# Antibody variants against a Ruoffia helix-turn-helix transcriptional regulator

Target sequence: MSMDHDACANLLKSISHPIRLSLVKVLSDCEEMSVGSIQKVLDLPQSTVSQQLMKLKQVNAVSTRREGTRIYYKLIDHRIKQIIEIL

Starting Fv, with heavy (HC) and light (LC) chains each numbered sequentially: VH: QVQLPESGPRLVKPSETLSLTCSVSGESISTSRNYWTWIRQHPGKGLEWIGNIDHSGSANYSPSLKTRLTISIDTSKNQFYLRLNSATAADTAVYYCARGRLILRFLGFGYHIMDVWGQGTTVTVSS VL: DIVMTQSPLSLPVTPGEPASISCRSSQSLLTSRKFSLLDWYLQKPGQSPQLLIYLGFVDASGVPDRFSGSGSGTYFTLKISRVEAEDVGVYYCMQSFQLPPTFGQGTKVEIK

Structure prediction before any mutation:
């Protein structure tokens, strides 16, 4: 009763995509990164990075912070952090 | 918030041993991705990397100091240490400890960035 | 050891103007994964150094967006798009490609 299987399944779905898995792995290693930096590190189009980060935000896996013209993402879900350490 | 205050004697006589302590607060020193680092800055000059140590006691030393240098760690006290034997006036500097954090493990390589620094402690080697 | 050479060593600036600092390494810092292991630090007057940029281009946490890094291999640039009074201090590049990590001589940025 204490476990919400639907919420847990949605969280797991959020990282079961190759690009989103790469995003959370990068963010687990770095405290936070701007979209531009993530784009360069992963060698992906900015629009792709932004779309996939928004999907992670929708399930509260990541948080955002604005610094002038830059938007930084940070991995905040401790369960995802632990899963990444296993993989 | 991680803090890394340095402590130790501010005056050391030539030929004696320079000994410093870095006390780590806000994080366990046993974190495996961290390399606990010593850096120094000579008067009016730039920065010099001295060495680092990981939680297991494995250390890396600057080749120019290696013969006189020992870095050690005490995980029970959450501290790591610098010991530099046979001090000379050339060892006069501000000494910093820093957290070297291993990043980008996902990309199949790792390197350390020094993302947290202590406030520094001045050590003078003089008669 | 890898020698890191910064230019200029002294950079007087007017607030609001851009500033640029270069850093050259005696050998390539480029890994097989196409990343250069070059970091930038700022030491403000009376403070310890703080990380600004790593991998030559990635902004460290909390760094204002007026700072940017570029370059690869042996030549790197730190740019400040509009200098503010709080940006004064000594800027250091550092390589972590090879032990021992080595710093440039520093570039002192000050208000003229």
């Amino acid at each position: 009763m204490s476990m919400d299987h639907d919420a847990c399944a949605n969280l797991l779905k959020s990282i079961s995509h190759p690009i989103r898995l790469s995003l959370v792995k990068v963010l687990s290693d770095c405290e936070e990164m701007s979209v531009g930096s993530i784009q360069k590190v992963l060698d992906l189009p900015q629009s792709t990075v932004s779309q996939q980060l928004m999907k992670l935000k929708q399930v509260n896996a990541v948080s955002t912070r604005r610094e002038g013209t830059r938007i930084y993402y940070k991995l905040i879900d401790h369960r995802i952090k632990q899963i990444i350490e296993i993989l | 918030q991680v803090q890394l205050p340095e402590s130790g004697p501010r005056l050391v006589k030539p030929s004696e041993t320079l000994s410093l302590t870095c006390s780590v607060s806000g994080e366990s020193i046993s974190t495996s991705r961290n390399y606990w680092t010593w850096i120094r800055q000579h008067p009016g000059k730039g920065l010099e990397w001295i060495g680092n140590i990981d939680h297991s006691g494995s250390a890396n030393y600057s080749p120019s100091l290696k013969t006189r240098l020992t870095i050690s760690i005490d995980t029970s006290k959450n501290q790591f240490y610098l010991r530099l034997n046979s001090a000379t006036a050339a060892d006069t500097a501000v000494y910093y400890c820093a957290r070297g954090r291993l990043i980008l493990r996902f990309l199949g390589f790792g390197y350390h960035i020094m993302d947290v620094w202590g406030q520094g402690t001045t050590v003078t080697v003089s008669s | 050891d890898i020698v890191m050479t910064q230019s200029p060593l002294s950079l007087p600036v007017t607030p609001g103007e851009p500033a640029s600092i270069s850093c050259r390494s005696s050998q390539s810092l480029l890994t097989s994964r196409k990343f250069s292991l070059l970091d930038w630090y700022l030491q403000k007057p009376g403070q310890s150094p703080q990380l600004l940029i790593y991998l030559g281009f990635v902004d460290a946490s909390g760094v204002p967006d007026r700072f940017s890094g570029s370059g690869s291999g042996t030549y790197f640039t730190l740019k400040i798009s509009r200098v503010e009074a709080e940006d004064v201090g000594v800027y250091y590049c550092m390589q972590s490609f090879q032990l021992p990590p080595t710093f440039g001589q520093g570039t002192k940025v000050e208000i003229k």

All structures and changes in binding were computed, not measured.

## LC p.Phe35Trp/p.Asp59Gln

LC p.Phe35Trp/p.Asp59Gln was predicted to impair binding severely relative to the starting design. LC Phe35 had packed against target Val41, and LC Asp59 had formed a salt bridge with target Arg70. The variant added bulk at one site and removed charge at the other, but yielded no reliable pose to show which mattered.

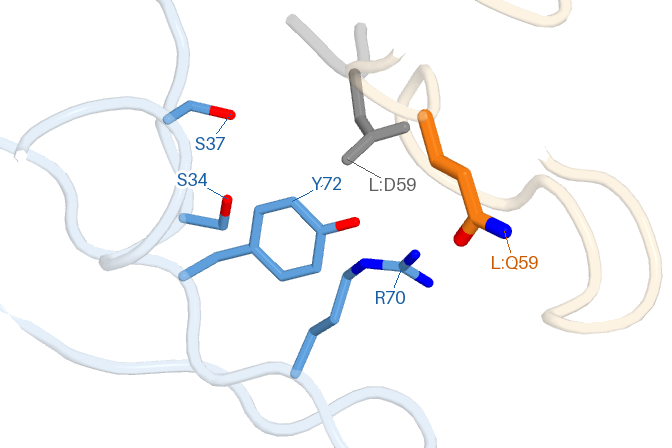
LC p.Asp59Gln near target Ser34, Ser37, Arg70 and Tyr72, with the old side chain gray, the new one orange and target residues blue. Here and below, any dashes link polar atoms that lie close in one sampled model; the discussion ignores those that don't recur across predictions.

## HC p.Phe106His/LC p.Ser61Met

HC p.Phe106His/LC p.Ser61Met underperformed the starting design in silico. HC Phe106, in CDR-H3, had rested on target Lys25, Val26 and Leu42; the smaller, more polar histidine lost Leu42. LC Met61 gave up serine's hydrogen bond to target Glu32 and lay against Glu31. Either loss may have outweighed the hydrogen bonds gained elsewhere.

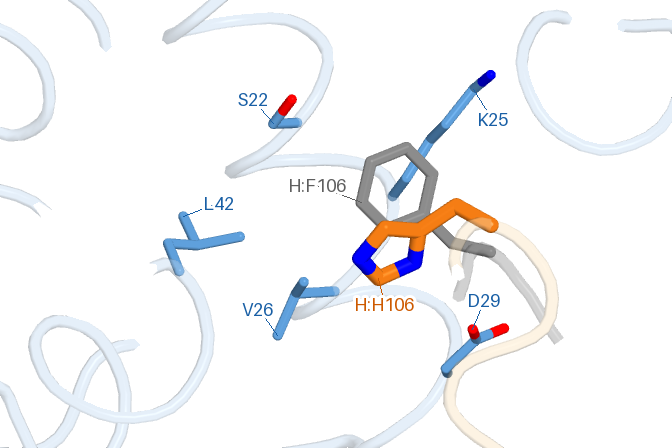
HC p.Phe106His with target Lys25, Val26 and Leu42.

## HC p.Phe106Ser/LC p.Val58Ser

HC p.Phe106Ser/LC p.Val58Ser came out far behind the starting design in the prediction. Small polar side chains replaced both the HC Phe106 ring and LC Val58, which had contacted target Met33 and Ser37. Lost nonpolar packing was a plausible cause, although the complex could not be modelled with confidence.

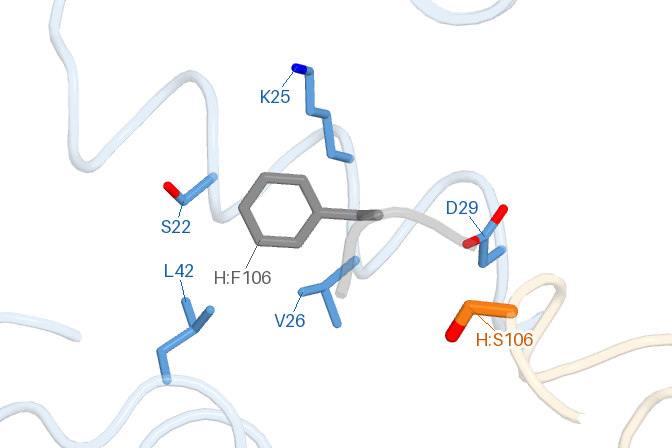
HC p.Phe106Ser laid onto the earlier design's pose, near target Lys25, Val26 and Leu42.

## HC p.Arg105Ser/LC p.Phe35Ile

HC p.Arg105Ser/LC p.Phe35Ile was predicted to improve binding and became the running best. HC Arg105 had formed salt bridges with target Asp29 and Glu85, whereas serine only grazed Asp29. LC Ile35, in CDR-L1, preserved the packing on target Val41.

Elsewhere, HC Arg101 gained a hydrogen bond to the target's Asp29 backbone, LC Phe57 reached target Ser37, and LC Ser61 switched from target Glu32 to Glu31. These shifts did not clearly explain the gain, but the salt bridges appeared dispensable, perhaps because exposed ion pairs compete with water.

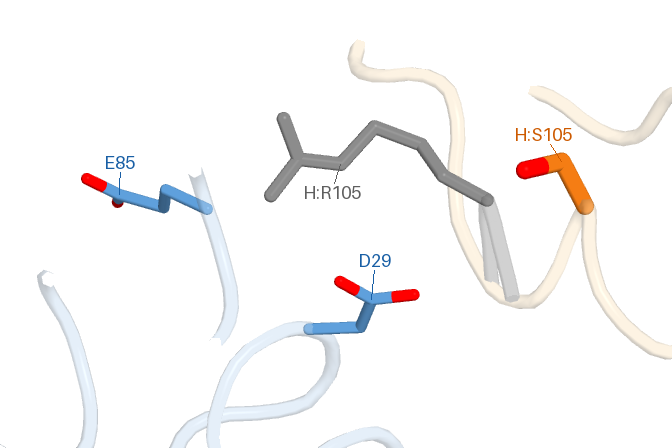
HC p.Arg105Ser with target Asp29 and Glu85.

## HC p.Ile103Gly/LC p.Asp59Gln

HC p.Ile103Gly/LC p.Asp59Gln underperformed the new running best by a wide margin in silico. Glycine removed most of HC Ile103's contact with target Asp29 and may have loosened CDR-H3. LC Gln59 exchanged the salt bridge with target Arg70 for a hydrogen bond to Tyr72. Although LC Asp65 now paired with that arginine, HC Arg101 and LC Ser61 lost their hydrogen bonds.

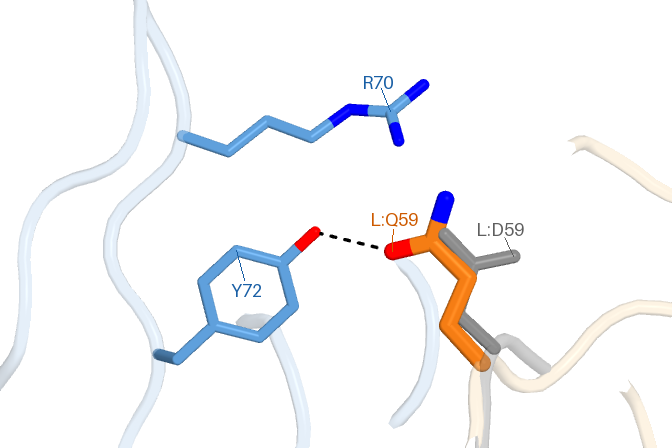
LC p.Asp59Gln with target Arg70 and Tyr72.

## HC p.Ile103Gly/p.Leu104Met

HC p.Ile103Gly/p.Leu104Met was predicted to be very harmful. HC Gly103 again scarcely reached target Asp29. HC Met104 retained the backbone hydrogen bond to that residue, but shifted from leucine's partners, target Val26 and Cys30, to Met33 and Val41. Two large setbacks cast suspicion on the glycine, though it was never tested alone.

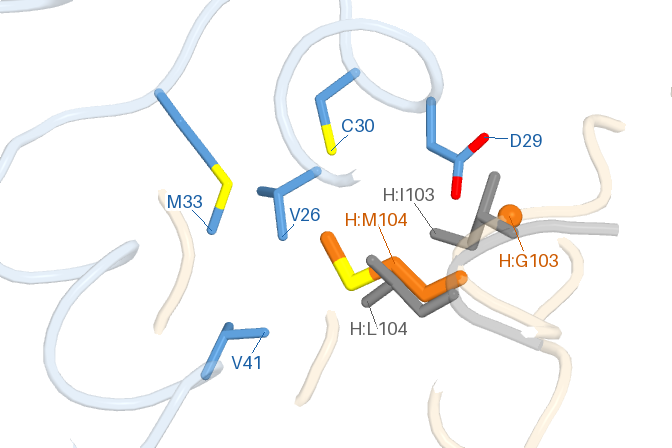
HC p.Ile103Gly/p.Leu104Met with target Val26, Asp29, Cys30, Met33 and Val41.

## HC p.Ile103Leu/p.Phe106Leu

In the prediction, HC p.Ile103Leu/p.Phe106Leu fell far behind the running best. HC Leu103 lay against target Cys30 instead of Asp29. HC Phe106 had spanned target Ser22, Lys25, Val26 and Leu42, of which leucine kept only Lys25. Both substitutions preserved hydrophobicity, suggesting that side-chain shape also mattered on this helix.

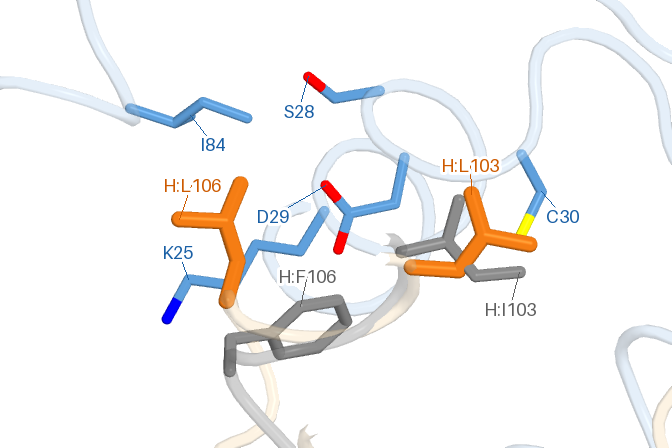
HC p.Ile103Leu/p.Phe106Leu near target Lys25, Asp29 and Cys30, with the old binder laid onto the new pose.

## LC p.Arg33Trp/p.Ser61Gly

LC p.Arg33Trp/p.Ser61Gly was predicted to impair binding. LC Arg33 had made no persistent contact, and tryptophan merely brushed target Val41. LC Gly61 lacked the hydroxyl that could hydrogen-bond to target Glu31, and HC Phe106 lost target Leu42. The added ring apparently offered little in return.

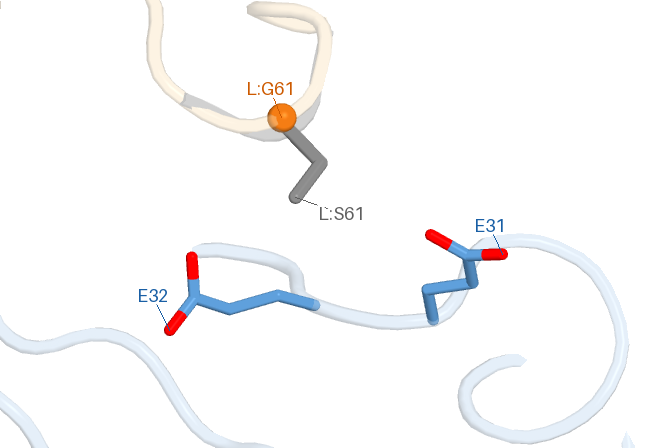
LC p.Ser61Gly with target Glu31 and Glu32.

## HC p.Phe106Tyr/LC p.Ser61Arg

HC p.Phe106Tyr/LC p.Ser61Arg came out behind in the prediction. HC Tyr106 hydrogen-bonded to the backbone of target Lys25 and Val26 and still packed on both, but lost Ser22 and Leu42. LC Arg61 turned the hydrogen bond with target Glu31 into a salt bridge, while approaching the like-charged target Lys74. Reduced packing or repulsion may have offset the new polar contacts.

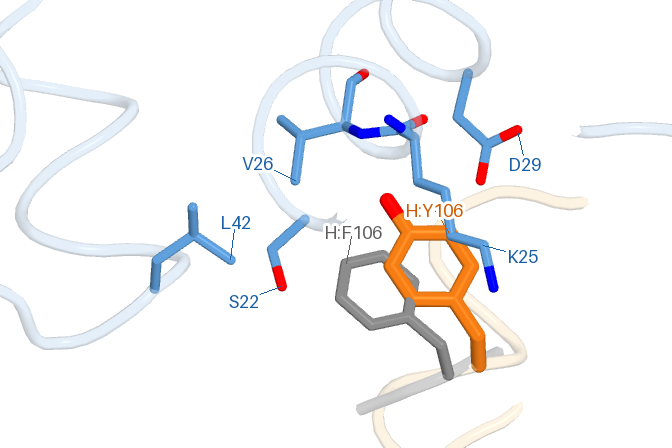
HC p.Phe106Tyr with target Ser22, Lys25, Val26 and Leu42.

## LC p.Val58Leu/p.Ser61Glu

LC p.Val58Leu/p.Ser61Glu underperformed the running best in silico. LC Leu58 kept valine's contact with target Met33 and added Cys30. LC Glu61, however, placed a negative charge beside target Glu31, where serine had made a hydrogen bond, and LC Asp59 lost its salt bridge with target Arg70. Unfavorable electrostatics may have masked any benefit from leucine.

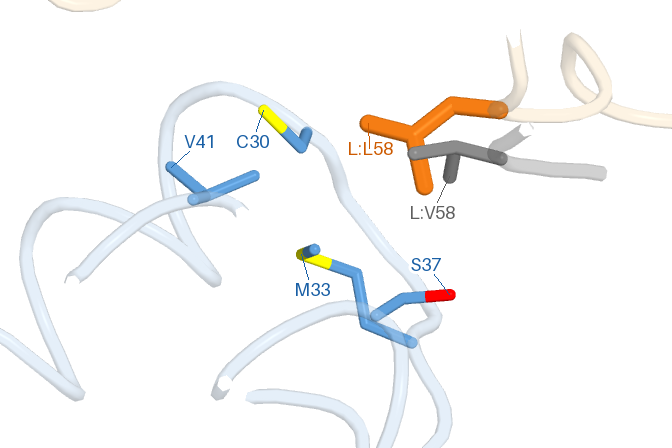
LC p.Val58Leu with target Cys30, Met33, Ser37 and Val41.

## HC p.Leu104Lys/LC p.Phe57Leu

A large loss of binding was predicted for HC p.Leu104Lys/LC p.Phe57Leu. Lysine introduced a charge where HC Leu104 had met the nonpolar target Val26 and Cys30. LC Phe57, in CDR-L2, had covered target Ser37, Lys40 and Val41 with a ring that leucine lacked. No dependable pose emerged, so the new contacts remained unknown.

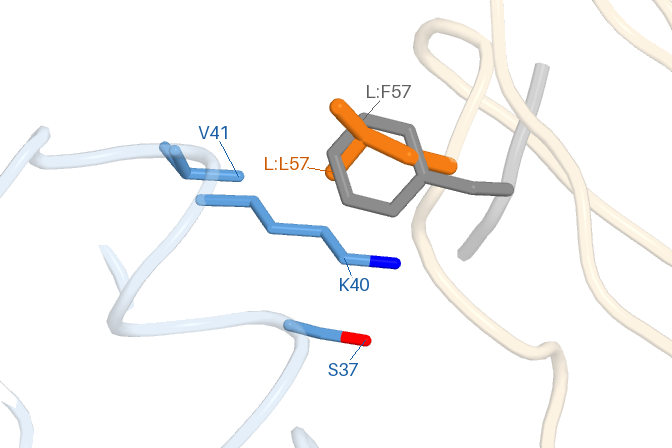
LC p.Phe57Leu near target Ser37, Lys40 and Val41.

## LC p.Tyr54His/p.Asp59Glu

LC p.Tyr54His/p.Asp59Glu was predicted to be harmful. The framework residue LC Tyr54 had packed on target Cys30, which the shorter histidine hardly reached. LC Glu59 kept the salt bridge with target Arg70, packed against it and hydrogen-bonded to Tyr72. The cost may have arisen near target Cys30, or from the hydrogen bonds that HC Arg101 and LC Ser61 lost.

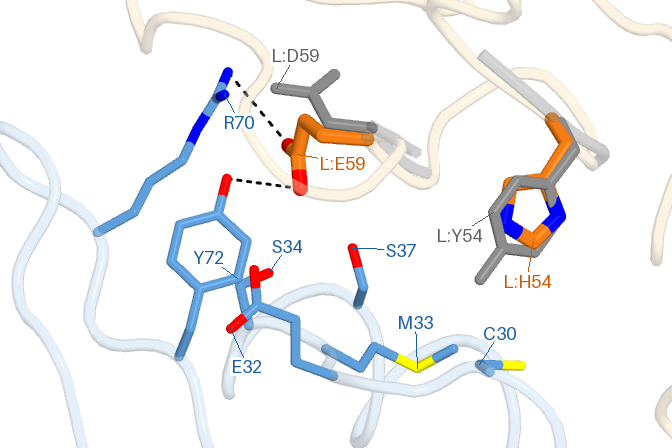
LC p.Tyr54His/p.Asp59Glu with target Cys30, Arg70 and Tyr72.

## LC p.Asp59Tyr/p.Ser61Tyr

LC p.Asp59Tyr/p.Ser61Tyr outperformed the running best in silico and replaced it. LC Tyr59 traded the salt bridge with target Arg70 for a hydrogen bond and packing against the same residue. LC Tyr61 left target Glu31 to lie against Glu32 and Arg65. LC Phe57 also gained a backbone hydrogen bond to target Ser37, and LC Asp65 no longer sat near the like-charged target Glu67.

Tyrosine offers a broad face to long charged side chains without adding charge, which may have suited this mixed surface. The two substitutions' contributions could not be separated.

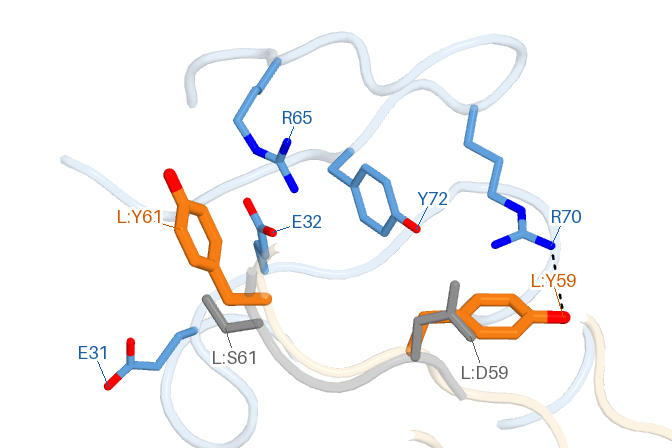
LC p.Asp59Tyr/p.Ser61Tyr with target Glu31, Glu32, Arg65 and Arg70.

## HC p.Leu107Val/LC p.Phe57Leu

HC p.Leu107Val/LC p.Phe57Leu came out far behind the updated running best in the prediction. HC position 107 only skimmed target Val41 and Leu42 with either side chain. LC Leu57 retained target Ser37 and Lys40 but lost Val41. LC Ile35 also lost target Val41, and HC Phe106 lost target Leu42, suggesting that packing had weakened across this hydrophobic patch.

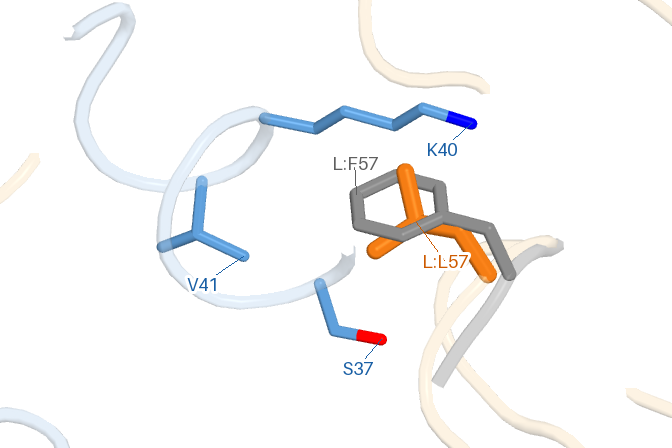
LC p.Phe57Leu with target Ser37, Lys40 and Val41.

## LC p.Leu55Ile/p.Phe57Leu

LC p.Leu55Ile/p.Phe57Leu underperformed in silico. LC position 55 remained marginal to target Val41, and LC Leu57 again failed to pack on that valine. HC Leu104 moved onto target Val41 at the expense of Val26. All three variants carrying LC Leu57 had fallen behind, consistent with a preference for phenylalanine, though each included another substitution.

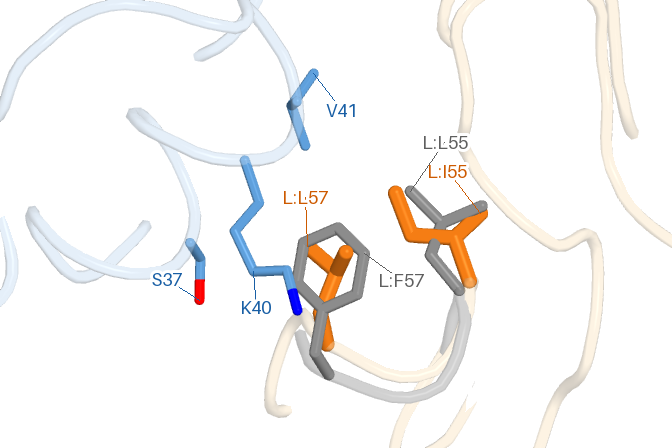
LC p.Leu55Ile/p.Phe57Leu with target Ser37, Lys40 and Val41.

## The resulting design

The best design overall combined HC p.Arg105Ser with LC p.Phe35Ile/p.Asp59Tyr/p.Ser61Tyr. Its interface was modelled with confidence, and it came out far ahead of the starting design in the prediction.

Final sequence: VH: QVQLPESGPRLVKPSETLSLTCSVSGESISTSRNYWTWIRQHPGKGLEWIGNIDHSGSANYSPSLKTRLTISIDTSKNQFYLRLNSATAADTAVYYCARGRLILSFLGFGYHIMDVWGQGTTVTVSS VL: DIVMTQSPLSLPVTPGEPASISCRSSQSLLTSRKISLLDWYLQKPGQSPQLLIYLGFVYAYGVPDRFSGSGSGTYFTLKISRVEAEDVGVYYCMQSFQLPPTFGQGTKVEIK

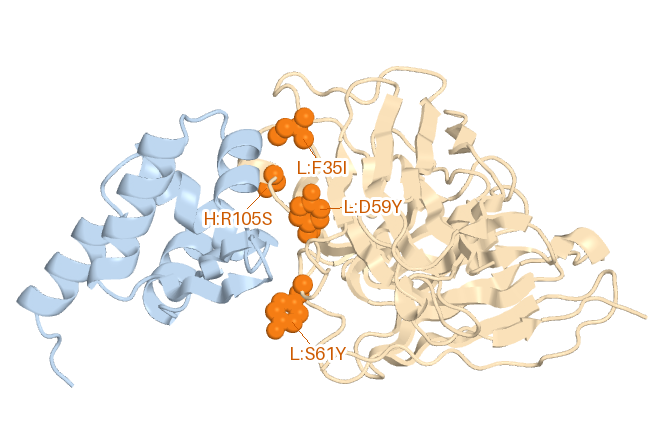
The final complex, with the target pale blue, the binder pale orange and side chains that differ from the start as orange spheres.

## What the target wanted from a binder

Every variant changed two residues, so preferences at single positions remained inferences. On the target's helices, the predictions favored well-fitted nonpolar side chains: HC Phe106 on Lys25, Val26 and Leu42, HC Leu104 on Val26 and Cys30, LC Phe57 on Ser37, Lys40 and Val41, and LC Ile35 on Val41. LC Val58 covered target Met33, and LC Tyr54 covered target Cys30.

Target Asp29 was held by HC Ile103 packing, hydrogen bonds from HC Arg101 and the HC Leu104 backbone, and a salt bridge with HC Arg33; serine sufficed at HC 105. Beside the target's charged loop and strands, the predictions favored tyrosines at LC 59 and 61, facing Arg70, Glu32 and Arg65. Framework LC Asp65 and Phe67 added hydrogen bonds to target Thr69 and Arg70, respectively.

The predictions argued against replacing HC Phe106 or LC Phe57, and against glycine at HC 103, lysine at HC 104, glutamine at LC 59 and either charge at LC 61. Broad packing generally appeared to count for more than additional salt bridges.